# An antibody Fv against an Oligoflexus response regulator

The target is a response regulator from Oligoflexus, or possibly one domain of it. The site takes in the stretch from W74 to T87, which runs from helix through loop into strand, along with P55, the loop around G107 and the helix bearing W128, R131 and V132.

Target sequence: MLDHSAPREVRILLVEDNDVNSRLAARMLTRLGYTVDTVNNGREAIRALQQQAYPIVLMDLHMPEMDGLAATRWILDHPAELIVVPTIIALTANTLPEDRKRCEESGMADFIAKPIGFESLSTVLEKWSRRVN

Starting Fv: VH: EVQLQESGPSLVKPSQTLSLTCSVTGDSITRYAWSWIRKFPGNKLEYMGYISISGKTKYHPSLKSRISITRDTSKNQYYLQLNSVTTEDTATYYCARQAFDYWGQGTSVTVSS VL: DIVLTQSPATLSVTPGDSVSLSCRASQSVVRNIHWYQQKSHESPRLLIKYASILESGIPSRFSGSGSGTDFTLSINSVETEDFGMYFCQQLRRARFTFGGGTKLEIK

A model of the two together, with the target as the first chain:
């Protein structure tokens, strides 16, 4: 698996309100070769997207659940407010079909089950980093 | 319930300025970006540009020297101004909310001597 | 500029047929494609958001698929009310360009 190619130029926004989870995920992302910025709520994610291009967003749904889904809907409904409309990937502990359906209906492209493992993060990001050019 | 309605002249002479108004009800125009789109004879759609939530504009490059989109938040209206029109600007003009879920009915504009 | 190429330009079918309409992007738009229906003398009607999300109030016989550069709108069992123009639109970058359209007409 290549870890020093064009995917390292893909800037990732990590949206996670738990400092421990945020630091752990950011370290994994950095080790995989990605540039990562972190914010801890949906409002801050929107501000970040207005100031910088983030082709990929990792959106934790364990923040007040409505905040992550609400932020995703806002982002996708307001393409003119963003530099690039990101691909949003859910970070979720809930893998029940109803929860997956809610993520899909909000416009999320994929999900990563928590707790986040290095291999699952690598696999999902390799898939999407190649498509966001 | 959000509703958009275009208004303005149906006939404009070449070299003149086309001015259209979009009146919005059921939502504040400060909550979304608002777009102008036109459909040419032959069923081709062209995205013309938008005015953002903060009032900034972005235009299709081919129109950049002739187009202006403005708004009046107190009237809940936004506007299209297209200068130096030619017969190639003959089209049906639509206003739309940025999510593209709500469109006006469209207004037909003919540019002719 | 992201160019969207729709094919076929015209598709003639009998009510009850199932059809697929193609939209191809000149560069990746990931999943950032909307699909619209436009009948004569009407405004465009949003059908599908972001490649595959069915807009509220749209019949389930409509569906969308694809990612990257190749996208498909499918209509299962075309009804007489479905004839008209279909457009795709990219929302990856601020120009929000449209495809040239596919005319769905009765055979």
């Amino acid at each position: 698996m290549l870890d020093h190619s064009a995917p390292r130029e893909v800037r990732i926004l990590l949206v996670e309100d738990n400092d421990v989870n945020s630091r752990l995920a950011a370290r994994m992302l950095t080790r995989l070769g990605y540039t990562v910025d972190t914010v801890n709520n949906g409002r801050e994610a929107i501000r970040a997207l207005q100031q910088q291009a983030y082709p990929i967003v990792l959106m934790d749904l364990h923040m007040p659940e409505m905040d992550g889904l609400a932020a995703t809907r806002w982002i996708l409904d307001h393409p003119a407010e963003l530099i690039v409309v990101p691909t949003i990937i859910a970070l979720t502990a809930n893998t029940l079909p109803e929860d997956r359906k809610r993520c899909e209906e909000s416009g999320m492209a994929d999900f990563i089950a928590k707790p986040i493992g290095f291999e699952s993060l690598s696999t999902v990001l390799e898939k999407w980093s190649r498509r966001v050019n | 319930e959000v509703q958009l309605q275009e208004s303005g002249p149906s006939l404009v002479k070449p070299s003149q300025t086309l001015s259209l108004t979009c009146s919005v009800t059921g939502d504040s125009i400060t909550r979304y970006a608002w777009s102008w789109i036109r459909k040419f004879p032959g069923n081709k759609l062209e995205y013309m540009g938008y005015i953002s939530i903060s009032g900034k504009t972005k235009y299709h490059p081919s129109l950049k020297s002739r187009i202006s989109i403005t708004r009046d938040t107190s009237k809940n209206q936004y506007y299209l101004q297209l200068n130096s029109v030619t017969t190639e600007d003959t089209a049906t003009y639509y206003c739309a909310r940025q999510a593209f879920d709500y469109w006006g009915q469209g207004t037909s504009v003919t540019v002719s001597s | 500029d992201i160019v969207l190429t729709q094919s076929p330009a015209t598709l003639s079918v009998t009510p009850g047929d199932s059809v697929s309409l193609s939209c191809r992007a000149s560069q990746s738009v990931v999943r950032n494609i909307h699909w619209y229906q436009q009948k004569s003398h009407e405004s465009p009607r949003l059908l599908i958001k972001y490649a595959s999300i069915l807009e509220s109030g749209i019949p389930s016989r409509f569906s969308g698929s694809g990612s990257g550069t190749d996208f498909t709108l499918s209509i299962n069992s075309v009804e007489t009310e479905d004839f008209g123009m279909y457009f795709c639109q990219q929302l990856r970058r601020a120009r929000f360009t449209f495809g040239g359209g596919t005319k769905l007409e009765i055979k």

Binder residues are labelled HC or LC, for the heavy or light chain, and unlabelled residues belong to the target. Numbering is sequential along each chain. All structures and binding effects here are computed rather than measured, so they may be mistaken. Each variant is built on the running best, initially the starting Fv, and compared with it.

## The contacts around P79 and the flanking surfaces

The first variant is LC L91F, in CDR-L3, where leucine rests against the ring of P79. The short version: likely much worse binding. Phenylalanine keeps the P79 contact and also reaches V85, yet the added surface does not help. A rigid aromatic ring may fit this space less comfortably than a branched aliphatic chain.

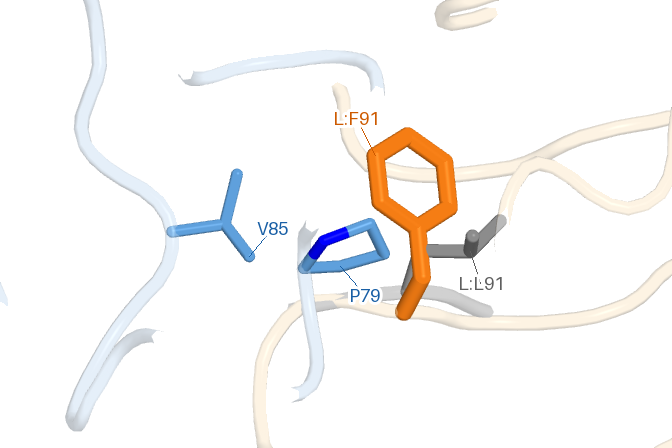
LC L91F beside P79 and V85, with the old side chain gray, the new one orange and target residues blue. Here and below, any dashes link polar atoms that lie close in one sampled model; a bond that most other predictions lack is treated as absent in the text.

HC A33G/LC S28P/LC I53Q/LC F96D alters both chains. HC A33 grazes A80 and E81, LC S28 hydrogen-bonds to the R131 backbone, LC I53 lies against G107, and LC F96 covers P79 and A80. The predicted call is far worse.

The glycine, proline and glutamine make only glancing contact, and the aspartate makes none that persists. LC L91 also leaves P79, while LC R92 loses its V84 packing and a hydrogen bond to V85. Stripping nonpolar cover from P79 is a plausible cost, but no single mutation can be blamed.

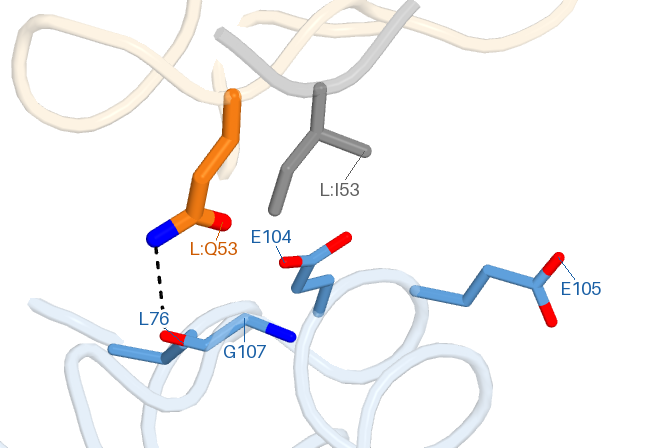
LC I53Q with target residues L76, E104, E105 and G107.

LC S28G changes only the CDR-L1 serine that bonds to the R131 backbone. It leaves the Fv a weaker binder in the prediction. Glycine merely brushes N133, and the hydrogen bond is gone. The serine probably helps fasten this edge of the interface, and glycine may also loosen the loop.

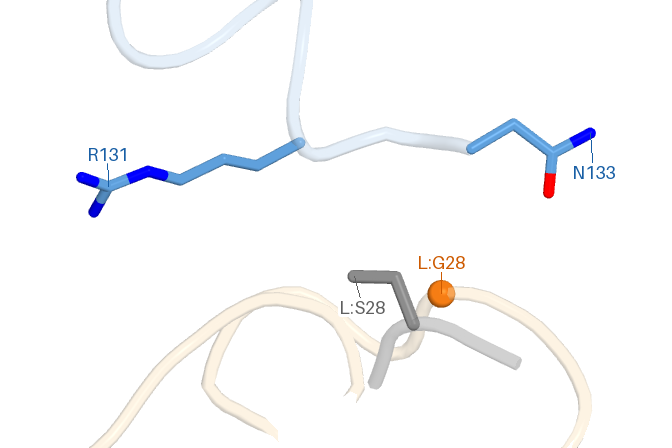
LC S28G with target residues R131 and N133.

HC Q98L replaces a CDR-H3 glutamine lying against P79 and A80. Following this mutation, predicted binding is sharply reduced. No reliable bound arrangement emerges, so there are no new contacts to read. Although proline and alanine have nonpolar side chains, the surrounding backbone is polar, and leucine may cover it without offering a hydrogen-bonding partner.

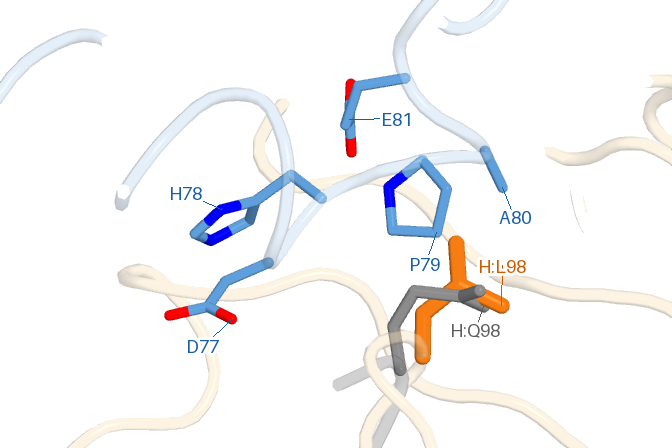
HC Q98L beside the target stretch from D77 to E81.

Next is HC A33E/HC I53W/LC R31Y/LC I53T. HC A33 sits lightly by A80 and E81, while HC I53 packs against E81 and shares a backbone hydrogen bond with it. LC R31 lies on A109 and W128, and LC I53 on G107. This variant's engagement with the target likely fades substantially.

The glutamate meets H78 and E81, bringing two negative charges together. The tryptophan only skims W74, the threonine has no stable contact, and the tyrosine keeps the arginine's partners. LC R92 gains hydrogen bonds to the P55 backbone and T87, but HC A99 leaves D77 and LC S67 loses its bond to R131. Repulsion and lost packing may both contribute.

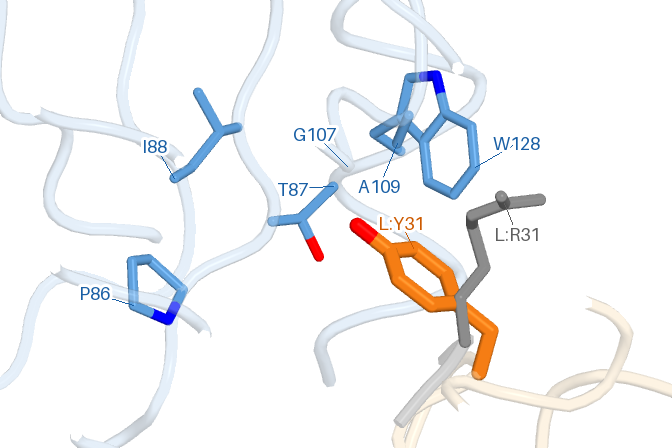
LC R31Y among target residues P86, T87, I88, G107, A109 and W128.

## The light chain along V84 and V85

In HC K56N/LC V30L/LC R92Y/LC R93V, the original HC K56 has no lasting target contact. LC V30 touches T87, W128, R131 and V132. LC R92 packs against V84 and hydrogen-bonds to the V85 backbone, in part through its own main chain, while LC R93 grazes V84. Applied to this binder, the set is predicted to be beneficial, and it becomes the running best.

LC L30 exchanges T87 and W128 for P55, keeping R131 and V132. LC Y92 retains the V84 packing and the main-chain bond to V85. LC V93 lightly touches I83 and V84, and HC N56 stays out of contact. Uncharged side chains may suit this hydrophobic stretch better than arginines, though the credit belongs to the set as a whole.

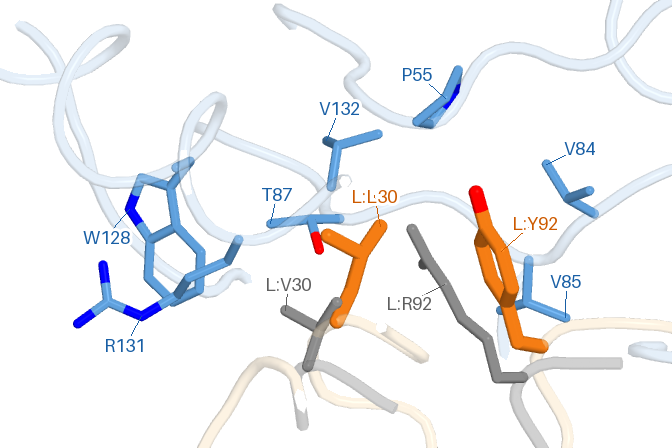
LC V30L and LC R92Y with target residues P55, V84, V85, T87, W128, R131 and V132.

LC N32D changes a CDR-L1 asparagine that lies against V85 and hydrogen-bonds to its backbone. In short, binding is likely much worse, and the complex cannot be modelled with confidence. Aspartate has nearly the same shape as asparagine, so charge is the probable cause: a carboxylate is costly to bury against valine and cannot donate a hydrogen bond.

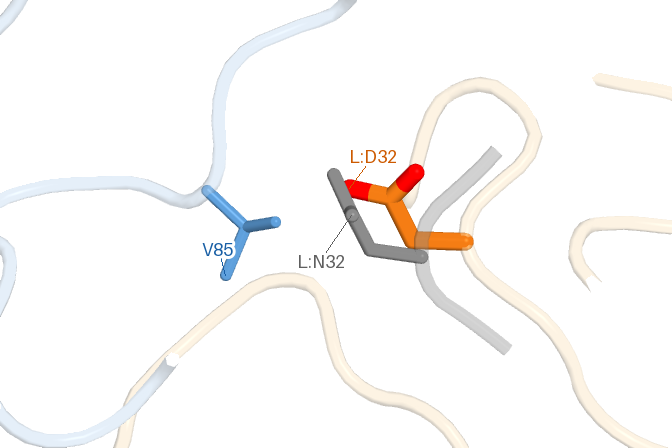
LC N32D beside target residue V85.

LC Y92W enlarges the aromatic residue that packs on V84 and pairs its backbone with V85. The computed call is no real difference, so tyrosine stays. Tryptophan keeps V84 and adds P55, but the backbone bond is no longer seen. The gain and loss may offset each other.

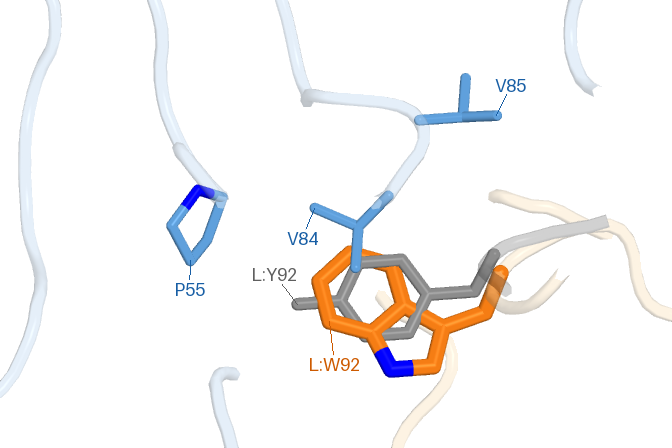
LC Y92W with target residues P55, V84 and V85.

## CDR-H2 and the residues facing V85

HC I53Y replaces the CDR-H2 isoleucine that holds E81 through packing and a backbone hydrogen bond. It leaves the Fv about an equally good binder by prediction, and is not carried forward. The Fv adopts a different pose, with tyrosine against W74, D77 and H78. That helical surface may compensate for E81, although the shift prevents a simple comparison of side chains.

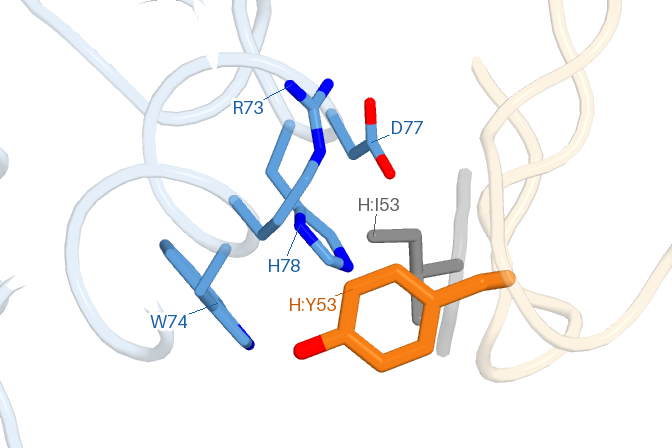
HC I53Y with target residues R73, W74, D77 and H78, the old binder laid onto the new pose.

LC N32H puts an imidazole ring in place of the amide that touches V85 and bonds to its backbone. With this mutation, predicted binding is reduced. Histidine preserves both interactions, but its neighbours suffer: LC L30 leaves P55, and the hydrogen bonds from LC R31 to the G107 backbone and from LC Y92 to V85 disappear. The larger side chain may wedge the surrounding loops away from the target.

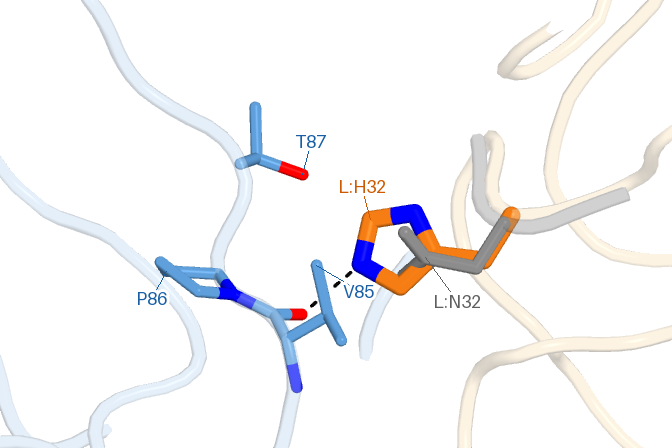
LC N32H with target residues V85, P86 and T87.

HC Y50W/HC A99I/LC L30W/LC L91Y enlarges residues across the interface. HC Y50 packs against A80 and bonds to its backbone, and HC A99 touches D77. LC L30 meets P55, R131 and V132, and LC L91 meets P79. Engagement with the target likely falls steeply, and no trustworthy pose is found. Crowding is a reasonable guess, consistent with LC L91F, but the individual effects cannot be separated.

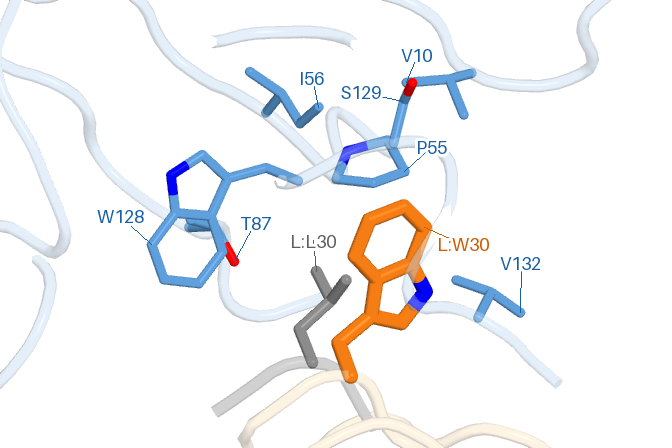
LC L30W among target residues V10, P55, I56, T87, W128, S129 and V132.

HC Y50D/HC S52H/HC A99N/LC N32M again changes the tyrosine on A80, the alanine on D77 and the asparagine on V85, plus a serine that grazes E81. The combination is predicted to be strongly detrimental to binding.

HC H52 now packs against E81, and HC N99 contacts D77 and P79 and bonds to the L76 backbone. However, HC D50 scarcely reaches A80, and LC M32 touches V85 without a hydrogen bond. As with histidine at LC 32, LC L30 loses P55 and LC Y92 loses its bond to V85. These losses apparently outweigh the new contacts.

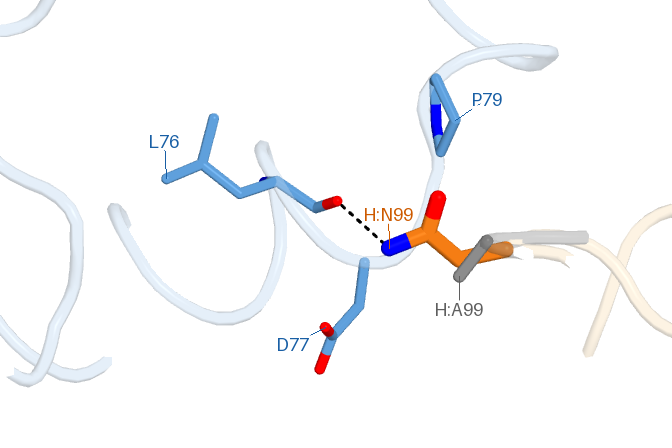
HC A99N with target residues L76, D77 and P79.

LC N32S shortens the side chain that packs against V85 and bonds to its backbone. The short version is likely better binding, and this variant becomes the running best. Serine itself hardly touches V85, but LC Y92 now packs against that valine. Taken with the aspartate and histidine results, this suggests that a small, neutral residue, leaving room for its neighbours, matters more here than a direct hydrogen bond.

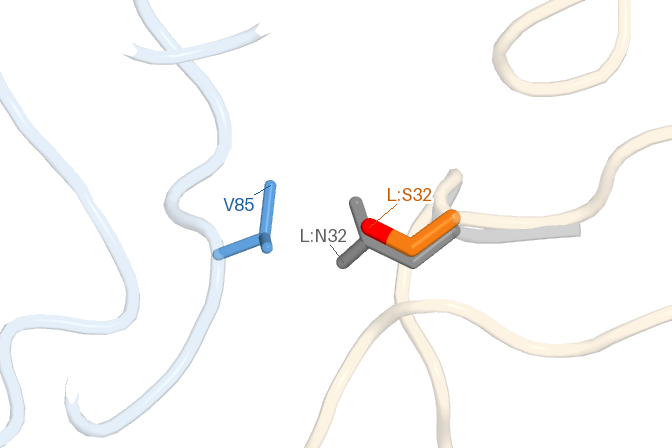
LC N32S beside target residue V85.

## The CDR3 loops and the D77 to E81 stretch

LC R95P changes a CDR-L3 arginine with no persistent target contact. The predicted call is essentially no difference, and arginine is retained. Proline also stays clear of the target. LC V93 settles against V84 while LC S28 loses its packing on V132, small adjustments that may cancel.

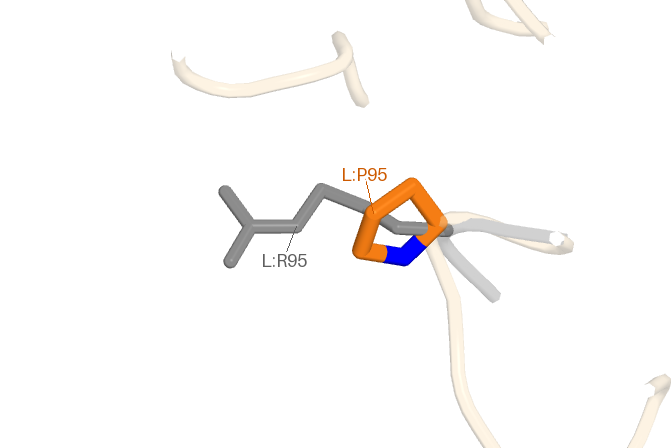
LC R95P, with no target residue close enough to be drawn.

HC Q98D alters a glutamine that, in the running best, packs against H78, P79 and A80 and hydrogen-bonds to the backbones of A80 and E81. It leaves the Fv a stronger predicted binder and becomes the running best.

Aspartate keeps the packing and the A80 bond, but loses the E81 bond and sits near that residue's like charge. The contacts alone do not explain the gain. A short carboxylate may be a particularly good acceptor for a backbone NH, something leucine could not offer.

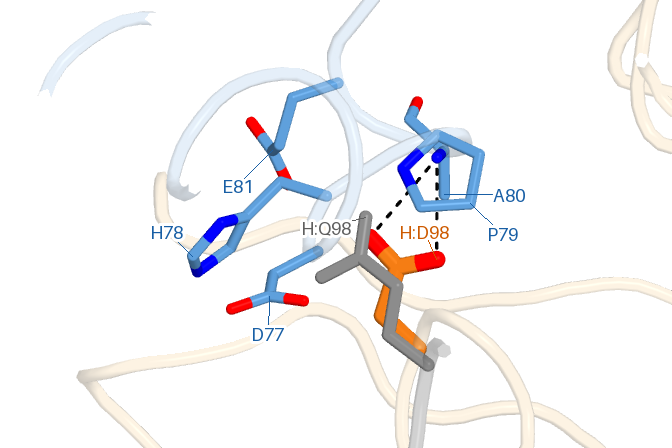
HC Q98D with target residues D77, H78, P79, A80 and E81.

HC A33Y/HC Y50W/HC D98R/LC Y50I changes the alanine grazing A80 and E81, along with the tyrosine and aspartate bonded to the A80 backbone. It also replaces LC Y50, which packs on L76 and V85 and bonds to the L76 backbone. Following these mutations, predicted binding is greatly reduced, with no dependable pose. Arginine might seem a natural partner for E81, but the set adds bulk around A80 and removes several groups that bond to the target backbone. Which change matters most is unresolved.

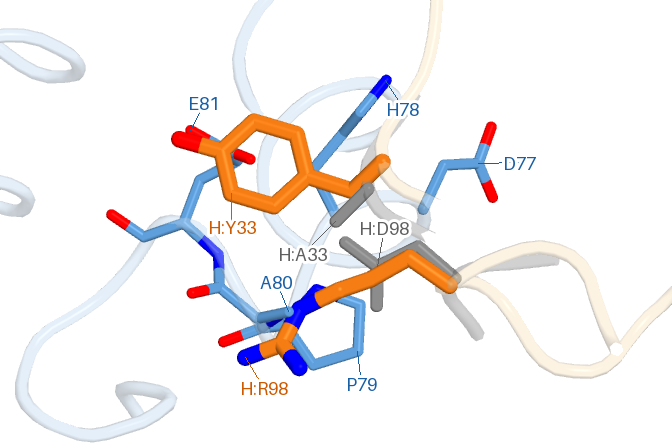
HC D98R and HC A33Y beside the target stretch from D77 to E81, the variant laid onto the earlier design's pose.

## What the target asks of a binder

The overall best design carries HC K56N/HC Q98D and LC V30L/LC N32S/LC R92Y/LC R93V. It is predicted to bind far better than the starting Fv, with a confidently modelled interface.

Final Fv: VH: EVQLQESGPSLVKPSQTLSLTCSVTGDSITRYAWSWIRKFPGNKLEYMGYISISGNTKYHPSLKSRISITRDTSKNQYYLQLNSVTTEDTATYYCARDAFDYWGQGTSVTVSS VL: DIVLTQSPATLSVTPGDSVSLSCRASQSVLRSIHWYQQKSHESPRLLIKYASILESGIPSRFSGSGSGTDFTLSINSVETEDFGMYFCQQLYVARFTFGGGTKLEIK

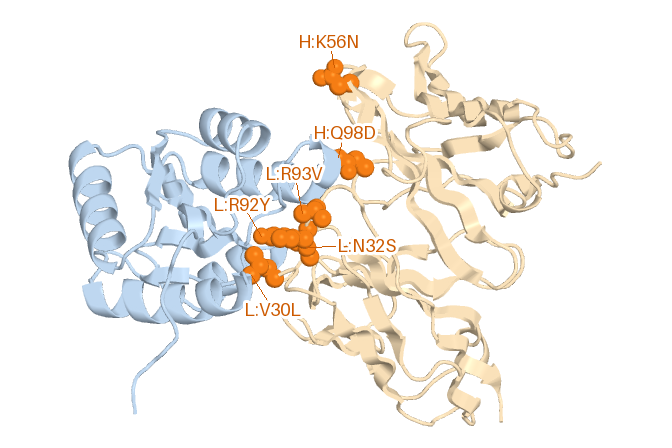
The whole final complex, with the target pale blue, the binder pale orange and side chains that differ from the start as orange spheres.

The predictions favor close nonpolar packing combined with hydrogen bonds to the target's backbone. Around P79 and A80, they favor leucine at LC 91 and a polar acceptor at HC 98, with aspartate the best tried. LC F96 and HC Y50 complete this patch, while LC Y50 holds L76 and V85, although these residues were changed only in combinations.

Along V84 and V85, the preferred arrangement is an aromatic residue at LC 92, either tyrosine or tryptophan, with a small, neutral serine at LC 32. At the R131 edge, LC S28 supplies a useful hydrogen bond, beside LC L30 on P55 and V132 and LC R31 on A109 and W128. HC 53 tolerates tyrosine in a different pose, and LC 95 tolerates proline.

The predictions disfavor added bulk at LC 91, charge or bulk at LC 32, leucine at HC 98, glycine at LC 28, and enlarging several contact residues at once. On this surface, a side chain's fit with its neighbours appears to matter more than how much of the target it touches.